Side-chain replacements in a nanobody against an acidobacterial HTH domain protein

A phenylalanine, set in a loop between helices, is the only aromatic residue of the site examined here. It belongs to a DNA binding HTH domain-containing protein from unclassified Acidobacteriota, and the sequence used may be one domain of that protein. All structures and effects on binding were computed rather than measured, and the predictions may be mistaken.

Target sequence: MKENLHQFVDKMIQSDFTVTETLELVEKVYIEKVLNYHKQNVSAAAKTMQIHRNTLMRKIKSLGIRE

Starting nanobody: EVQLVESGGGLVQPGGSLRLSCAASGRTSSLKGMAWFRQAPGQEREFVAGIRLSDGKTLYADSVRGRFTNSRDNSKNTLYLQMNSLRAEDTAVYYCAAHLMSKFSPDVFELMFSYWGQGTLVTVSS

A model of the two together, with the target as the first chain:
């Protein structure tokens, strides 16, 4: 865990990502994985993430996540 | 949903040229970037050329700079890759990809891209 996170952040810095841009990418990948775990059930994914379904739907749209 | 369809691949001799096309359809107004990636057998997929859709700024991998030109038809949502002075090492499946992410970078991470075409094969051989 620790080594992988350090390597990821090093790559983000080397690619001139800001902290905000880095967090955007992390959030996209995280949501994709939670959706996959729940077989694209948005309500179940939102419950796992402890956010409202409508909030998750907005994030899916803005991040360009395929459902 | 966005759909990407590549065309224009084929067999060409070293030193030759090919032009690849990528037609984007569906909900294309939200796209922020498009790019070409390629994958040779036994290799990881690598970035080739990208374009920022807001202003048309283009980026190229060092291996193709000066030989490949990325362009688009603004009215057709079509991305082109003109490949000149082709070499054997350019042999690969070429993929068109698109994303809605805020970042546009020379070291474009594959994970940024949500939409991918099925690929078109380019073979450079004598």

Residues were numbered sequentially along each chain, not by an antibody scheme. E1, R27 and all positions from 100 onward belong to the binder, and all other residues named belong to the target. The starting design engaged the target mainly through CDR3, which reached from the F17 loop, across the helix bearing E21, E24, L25 and K28, to G64 and R66. Each candidate was made from the current lead and compared with it.

1. The first replacement, L100N, exchanged a CDR3 leucine resting against the target's G64 for a polar amide. The candidate ranked worse, and the starting design remained the lead. The model could not place the binder reliably, so any loss of nonpolar packing at G64 remained conjecture.

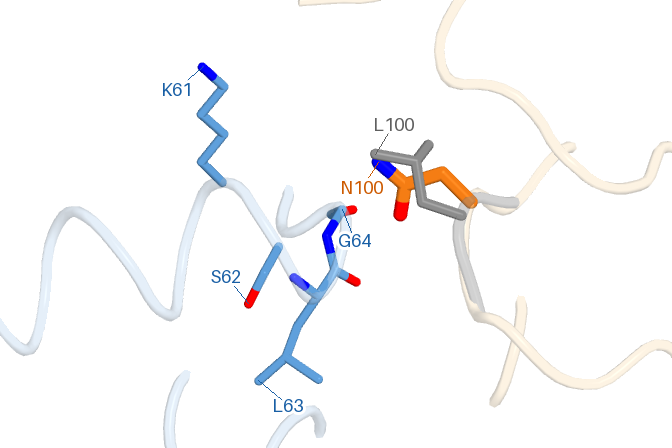
L100N beside target residues K61, S62, L63 and G64, with the old side chain in gray, the new one in orange and the target's residues in blue. Here and below, any dashes link polar atoms that lie close in one sampled model; a bond that most other predictions lack is treated as absent in the text.

2. S114G removed a CDR3 hydroxyl that hydrogen-bonded to K28 and the backbone of G64. This candidate was predicted to bind more tightly and became the current lead. The glycine only grazed the target, but the backbone of framework residue W116 gained a hydrogen bond to R66. Meanwhile, K103 lost its salt bridge with E21, and Y115 its packing on R66. Glycine's flexibility may have let the end of the loop settle more favorably.

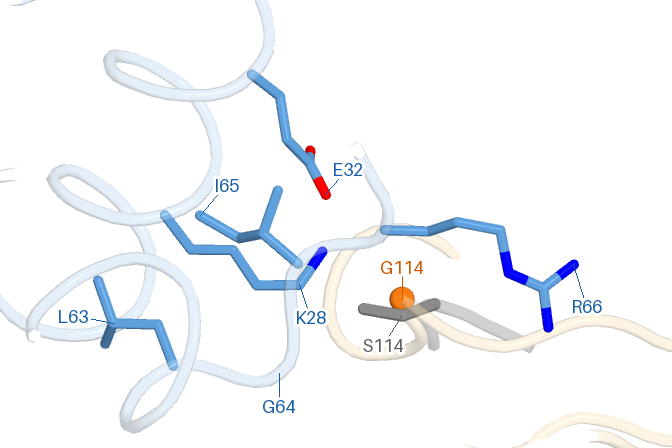
S114G with target residues K28, E32, L63, G64, I65 and R66.

3. In the current lead, K103 of CDR3 lay against F17, and K103Y put an aromatic ring in its place. The result was far less likely to bind, by the model, and was set aside. With no dependable pose to inspect, it was unclear whether the ring itself or its surroundings in this version of the loop were responsible.

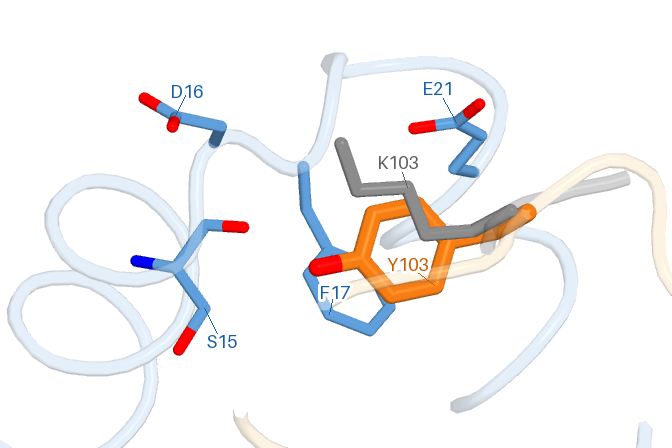
K103Y with target residues S15, D16, F17 and E21.

4. P106K replaced a CDR3 proline that had no lasting contact with the target. It was predicted to strengthen binding and was carried forward. The lysine made no lasting contact either, but K103 recovered its salt bridge with E21, and D107 formed a hydrogen bond to S15. Releasing the proline's backbone constraint probably helped these neighbors reach their partners.

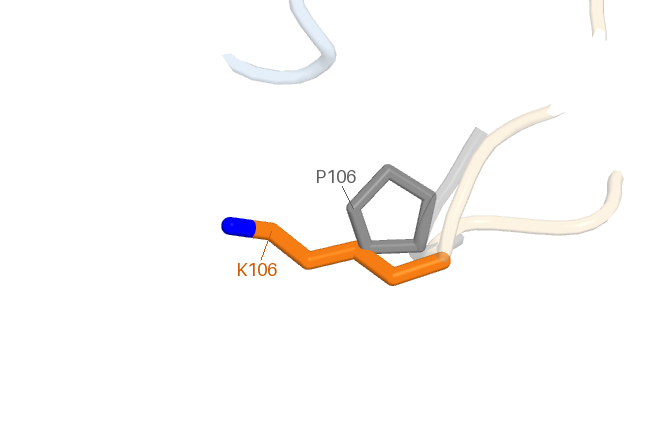
P106K, with no target residue near enough to be drawn.

5. The next candidate combined R27E in CDR1 with M112Q in CDR3. The arginine had only skimmed K61 and E67, and the methionine F17, L25 and K28. The pair ranked worse and was not kept. E27 formed a salt bridge with K61 and Q112 remained peripheral, while S105 lost its hydrogen bond to the S15 backbone. That loss, or a polar amide beside nonpolar F17 and L25, may have outweighed the new charge pair, but the replacements could not be judged separately.

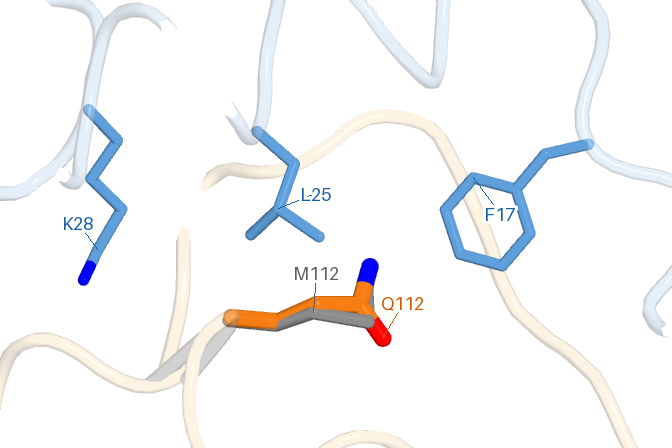
M112Q with target residues F17, L25 and K28.

6. S102T and K103R altered adjacent CDR3 positions. S102 hydrogen-bonded to E24 through its backbone and side chain, while K103 bonded to the D16 backbone, packed on F17 and E21, and paired with the charge of E21. Weaker binding was predicted, and the lead stood. The new residues preserved these interactions, and R103 also reached the S15 backbone, to which S105 lost its bond. The larger side chains may have crowded the loop, although neither could be singled out.

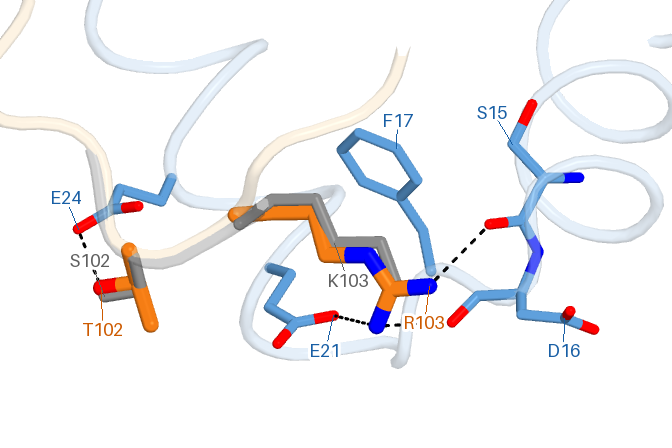
K103R and S102T with target residues S15, D16, F17, E21 and E24.

7. R27G and F113V shortened side chains at the margin of the interface, the first brushing K61 and E67 and the second, in CDR3, brushing K28. The candidate ranked far worse and was dropped. G27 had no persistent contact, V113 made a backbone hydrogen bond to K28, and V108 packed on F17. However, F109 left K11, and S105 lost its bond to S15. The old side chains may have supported the binder's own loops, since their slight target contacts hardly explained so large a decline.

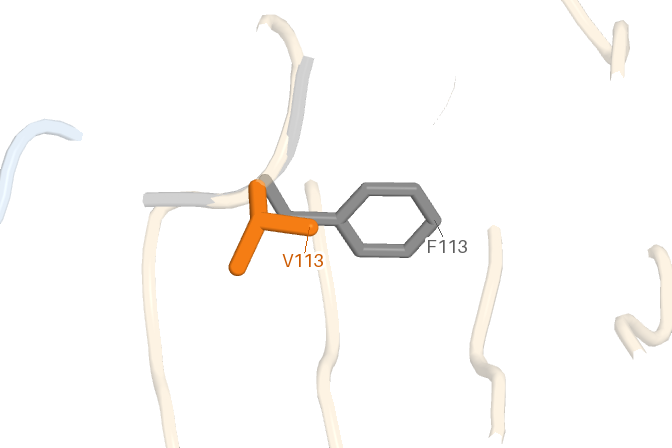
F113V, with no target residue close enough to be shown.

8. S105E placed a carboxylate where the CDR3 serine hydrogen-bonded to the backbone of S15. It was predicted to weaken binding greatly, so the serine stayed. The glutamate scarcely reached S15. It could not donate a hydrogen bond as the hydroxyl could, and its charge may have been unwelcome near the target's D16.

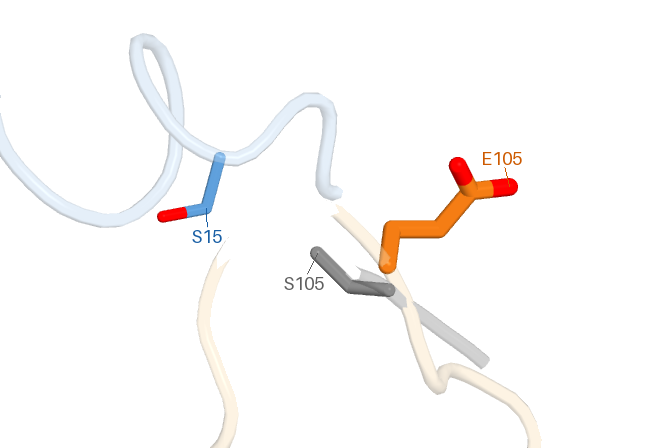
S105E with target residue S15.

9. Y115, at the end of CDR3, packed against G64 in the current lead, and Y115R exchanged it for arginine. By the model, this made the nanobody much less likely to bind, and the lead was unchanged. No trustworthy pose emerged. A ring can lie flat on the backbone exposed at a glycine, whereas a positive charge near R66 might be repelled, but this reading could not be checked.

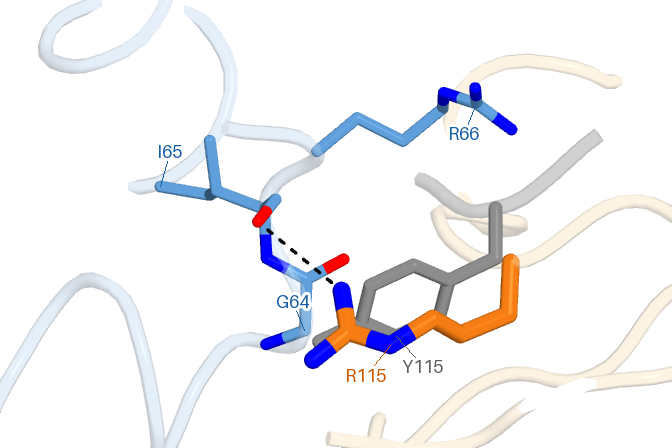
Y115R with target residues G64, I65 and R66.

10. S105T was paired with L111E, both in CDR3. The serine bonded to the S15 backbone, while the leucine packed on V29 and bonded to K28 through its own backbone. Together they ranked worse and were not adopted. Those contacts all survived, and T105 additionally pressed on F17. The contacts offered no clear explanation, nor could the decline be assigned to either replacement.

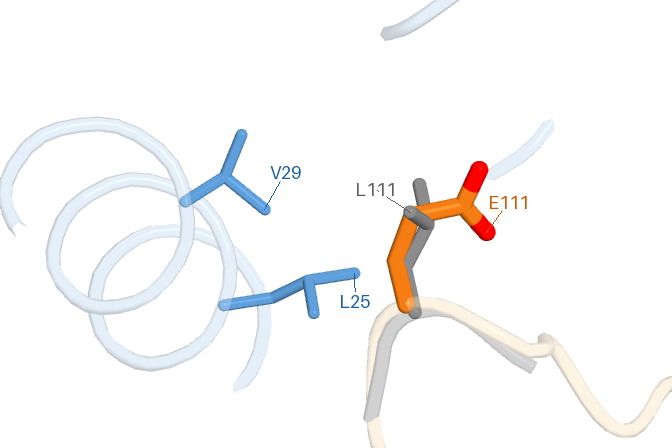
L111E with target residues L25 and V29.

11. K103L substituted a branched hydrocarbon for the lysine that bonded to the D16 backbone, packed on F17 and E21, and formed the E21 salt bridge. This candidate was predicted to bind far more weakly and was discarded. Leucine kept only the packing. S105 moved against F17 and K106 against D16, while S102 lost its backbone bond to E24. The position seemed to need a group able to donate a hydrogen bond to the target's backbone.

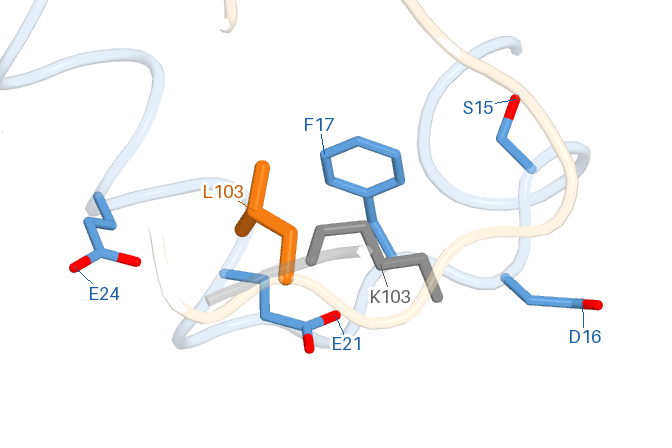
K103L with target residues S15, D16, F17, E21 and E24.

12. K103Y and L111E were then made together. The lysine again had its contacts with D16, F17 and E21, and the leucine those with K28 and V29. The combination was more likely to bind, by the model, and became the current lead. Y103 packed on S15, F17 and E21 and hydrogen-bonded to the S15 backbone, while E111 kept the leucine's contacts. K106 reached S15 and the Q14 backbone, and M101 packed on L63, although S105 lost its S15 bond and F109 left M12. Tyrosine plausibly supplied both a packing surface and a donor. Each replacement had appeared in a poorer candidate, so the gain probably depended on context: on their pairing, or on P106K, which candidate 3 lacked.

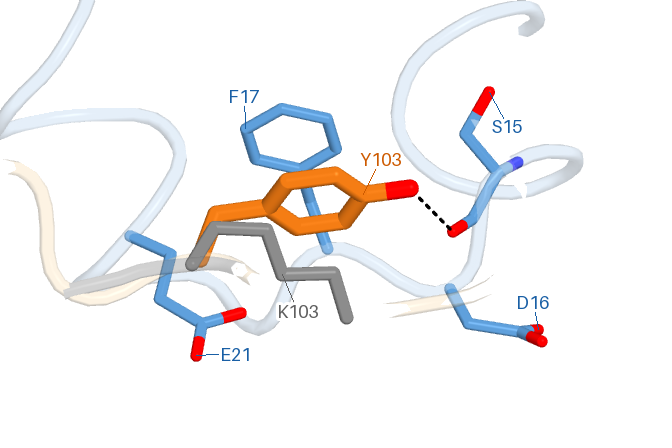
K103Y with target residues S15, D16, F17 and E21.

13. S105T was next made alone, at a serine that now only brushed S15 and D16. It ranked far worse, and the lead was retained. T105 packed on F17 and F109 regained M12, but Y103 lost its bond and packing with S15, and S102 its backbone bond to E24. The added methyl group appeared to push the loop out of register.

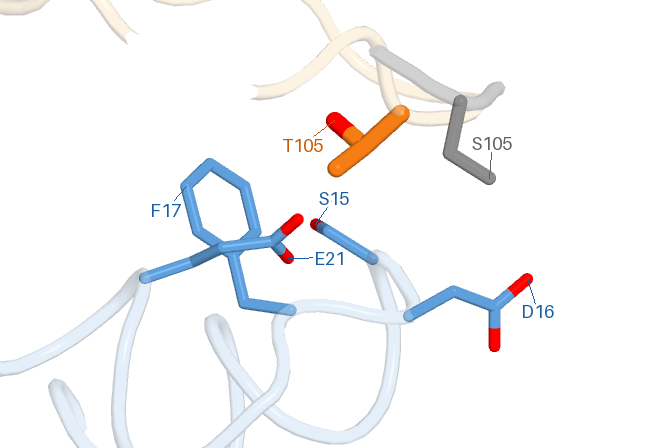
S105T with target residues S15, D16, F17 and E21.

14. M101L changed the CDR3 methionine that nestled among E24, L25, K28 and L63. Predicted binding was essentially unchanged, and methionine was kept. Leucine packed against the same residues, although E111 slipped off V29. This patch apparently accepted either nonpolar side chain of similar size.

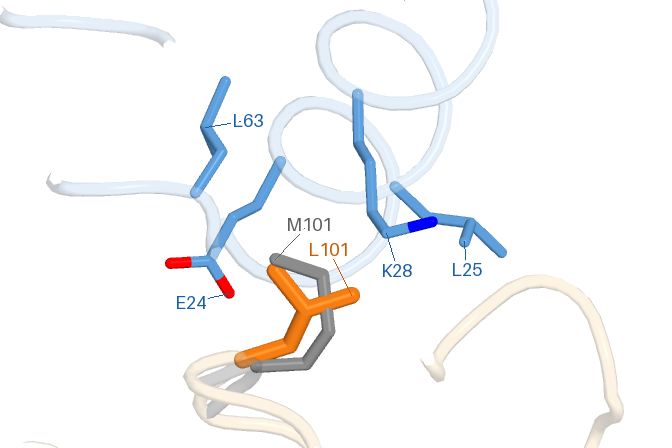
M101L with target residues E24, L25, K28 and L63.

15. Y103M removed the ring that packed on S15, F17 and E21, along with the hydroxyl bonded to the S15 backbone. Much weaker binding was predicted, so tyrosine remained. M103 packed on F17, E21 and L25 without a hydrogen bond. The F104 backbone bonded to E21, S105 moved onto F17, K106 packed on D16, and M101 left L63. As with leucine, nonpolar packing alone seemed insufficient here.

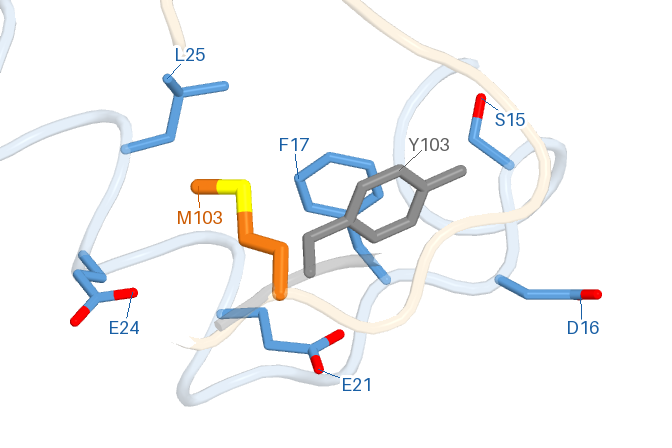
Y103M with target residues S15, D16, F17, E21, E24 and L25.

16. L100N and S105T were combined, replacing the leucine on G64 and the serine lightly touching S15 and D16. The candidate ranked far worse and was not kept. N100 hydrogen-bonded to the backbones of K61 and G64, T105 and M112 packed on F17, and F109 regained M12. However, S102 no longer bonded to E24, nor Y103 to S15. The disruption resembled that from S105T alone, leaving the asparagine's share uncertain.

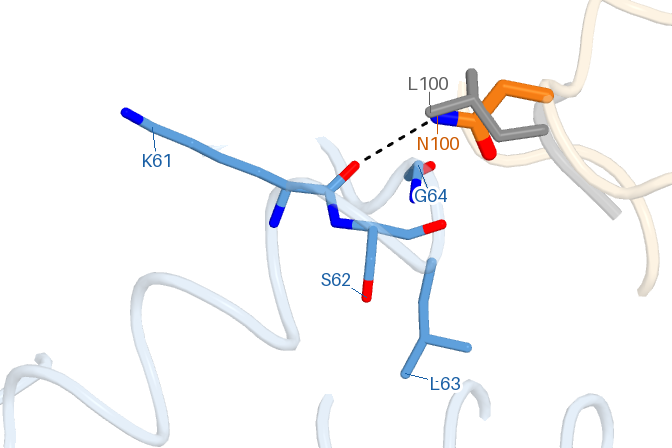
L100N with target residues K61, S62, L63 and G64.

The best design overall was candidate 12, which carried K103Y, P106K, L111E and S114G. It ranked far better than the starting nanobody, and its predicted interface, in which K106 also formed a salt bridge with D16, was moderately confident.

Final nanobody: EVQLVESGGGLVQPGGSLRLSCAASGRTSSLKGMAWFRQAPGQEREFVAGIRLSDGKTLYADSVRGRFTNSRDNSKNTLYLQMNSLRAEDTAVYYCAAHLMSYFSKDVFEEMFGYWGQGTLVTVSS

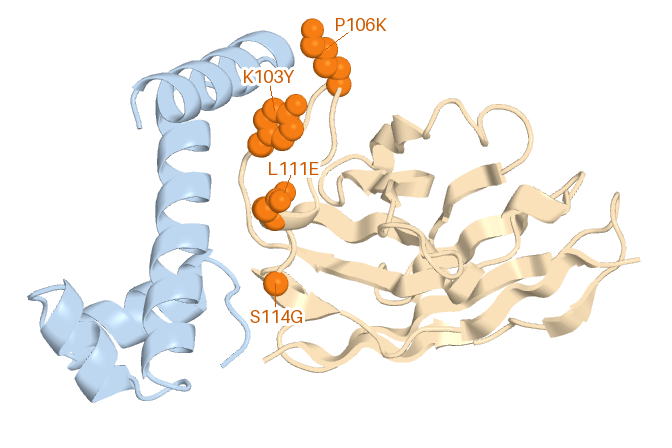
The whole final complex, with the target in pale blue, the binder in pale orange and the side chains that differ from the start as orange spheres.

For this target, the predictions favored a CDR3 that combined packing with hydrogen bonds around S15 and F17. Position 103 did best with both a packing surface and a donor, supplied by lysine or, alongside K106 and E111, by tyrosine. K106, D107 and F109 completed this side of the interface. At the central helix, the favored arrangement had methionine or leucine at 101, serine at 102 bonded to E24, and the backbone of 111 bonded to K28. At the far end, it had leucine at 100 and tyrosine at 115 against G64, with glycine at 114 and the W116 backbone bonded to R66.

The predictions disfavored purely nonpolar residues at 103, threonine or glutamate in place of serine at 105, asparagine at 100, arginine at 115 and proline at 106. New salt bridges or extra packing on F17 did not ensure a better ranking, particularly when the existing hydrogen bonds to S15 or E24 were lost.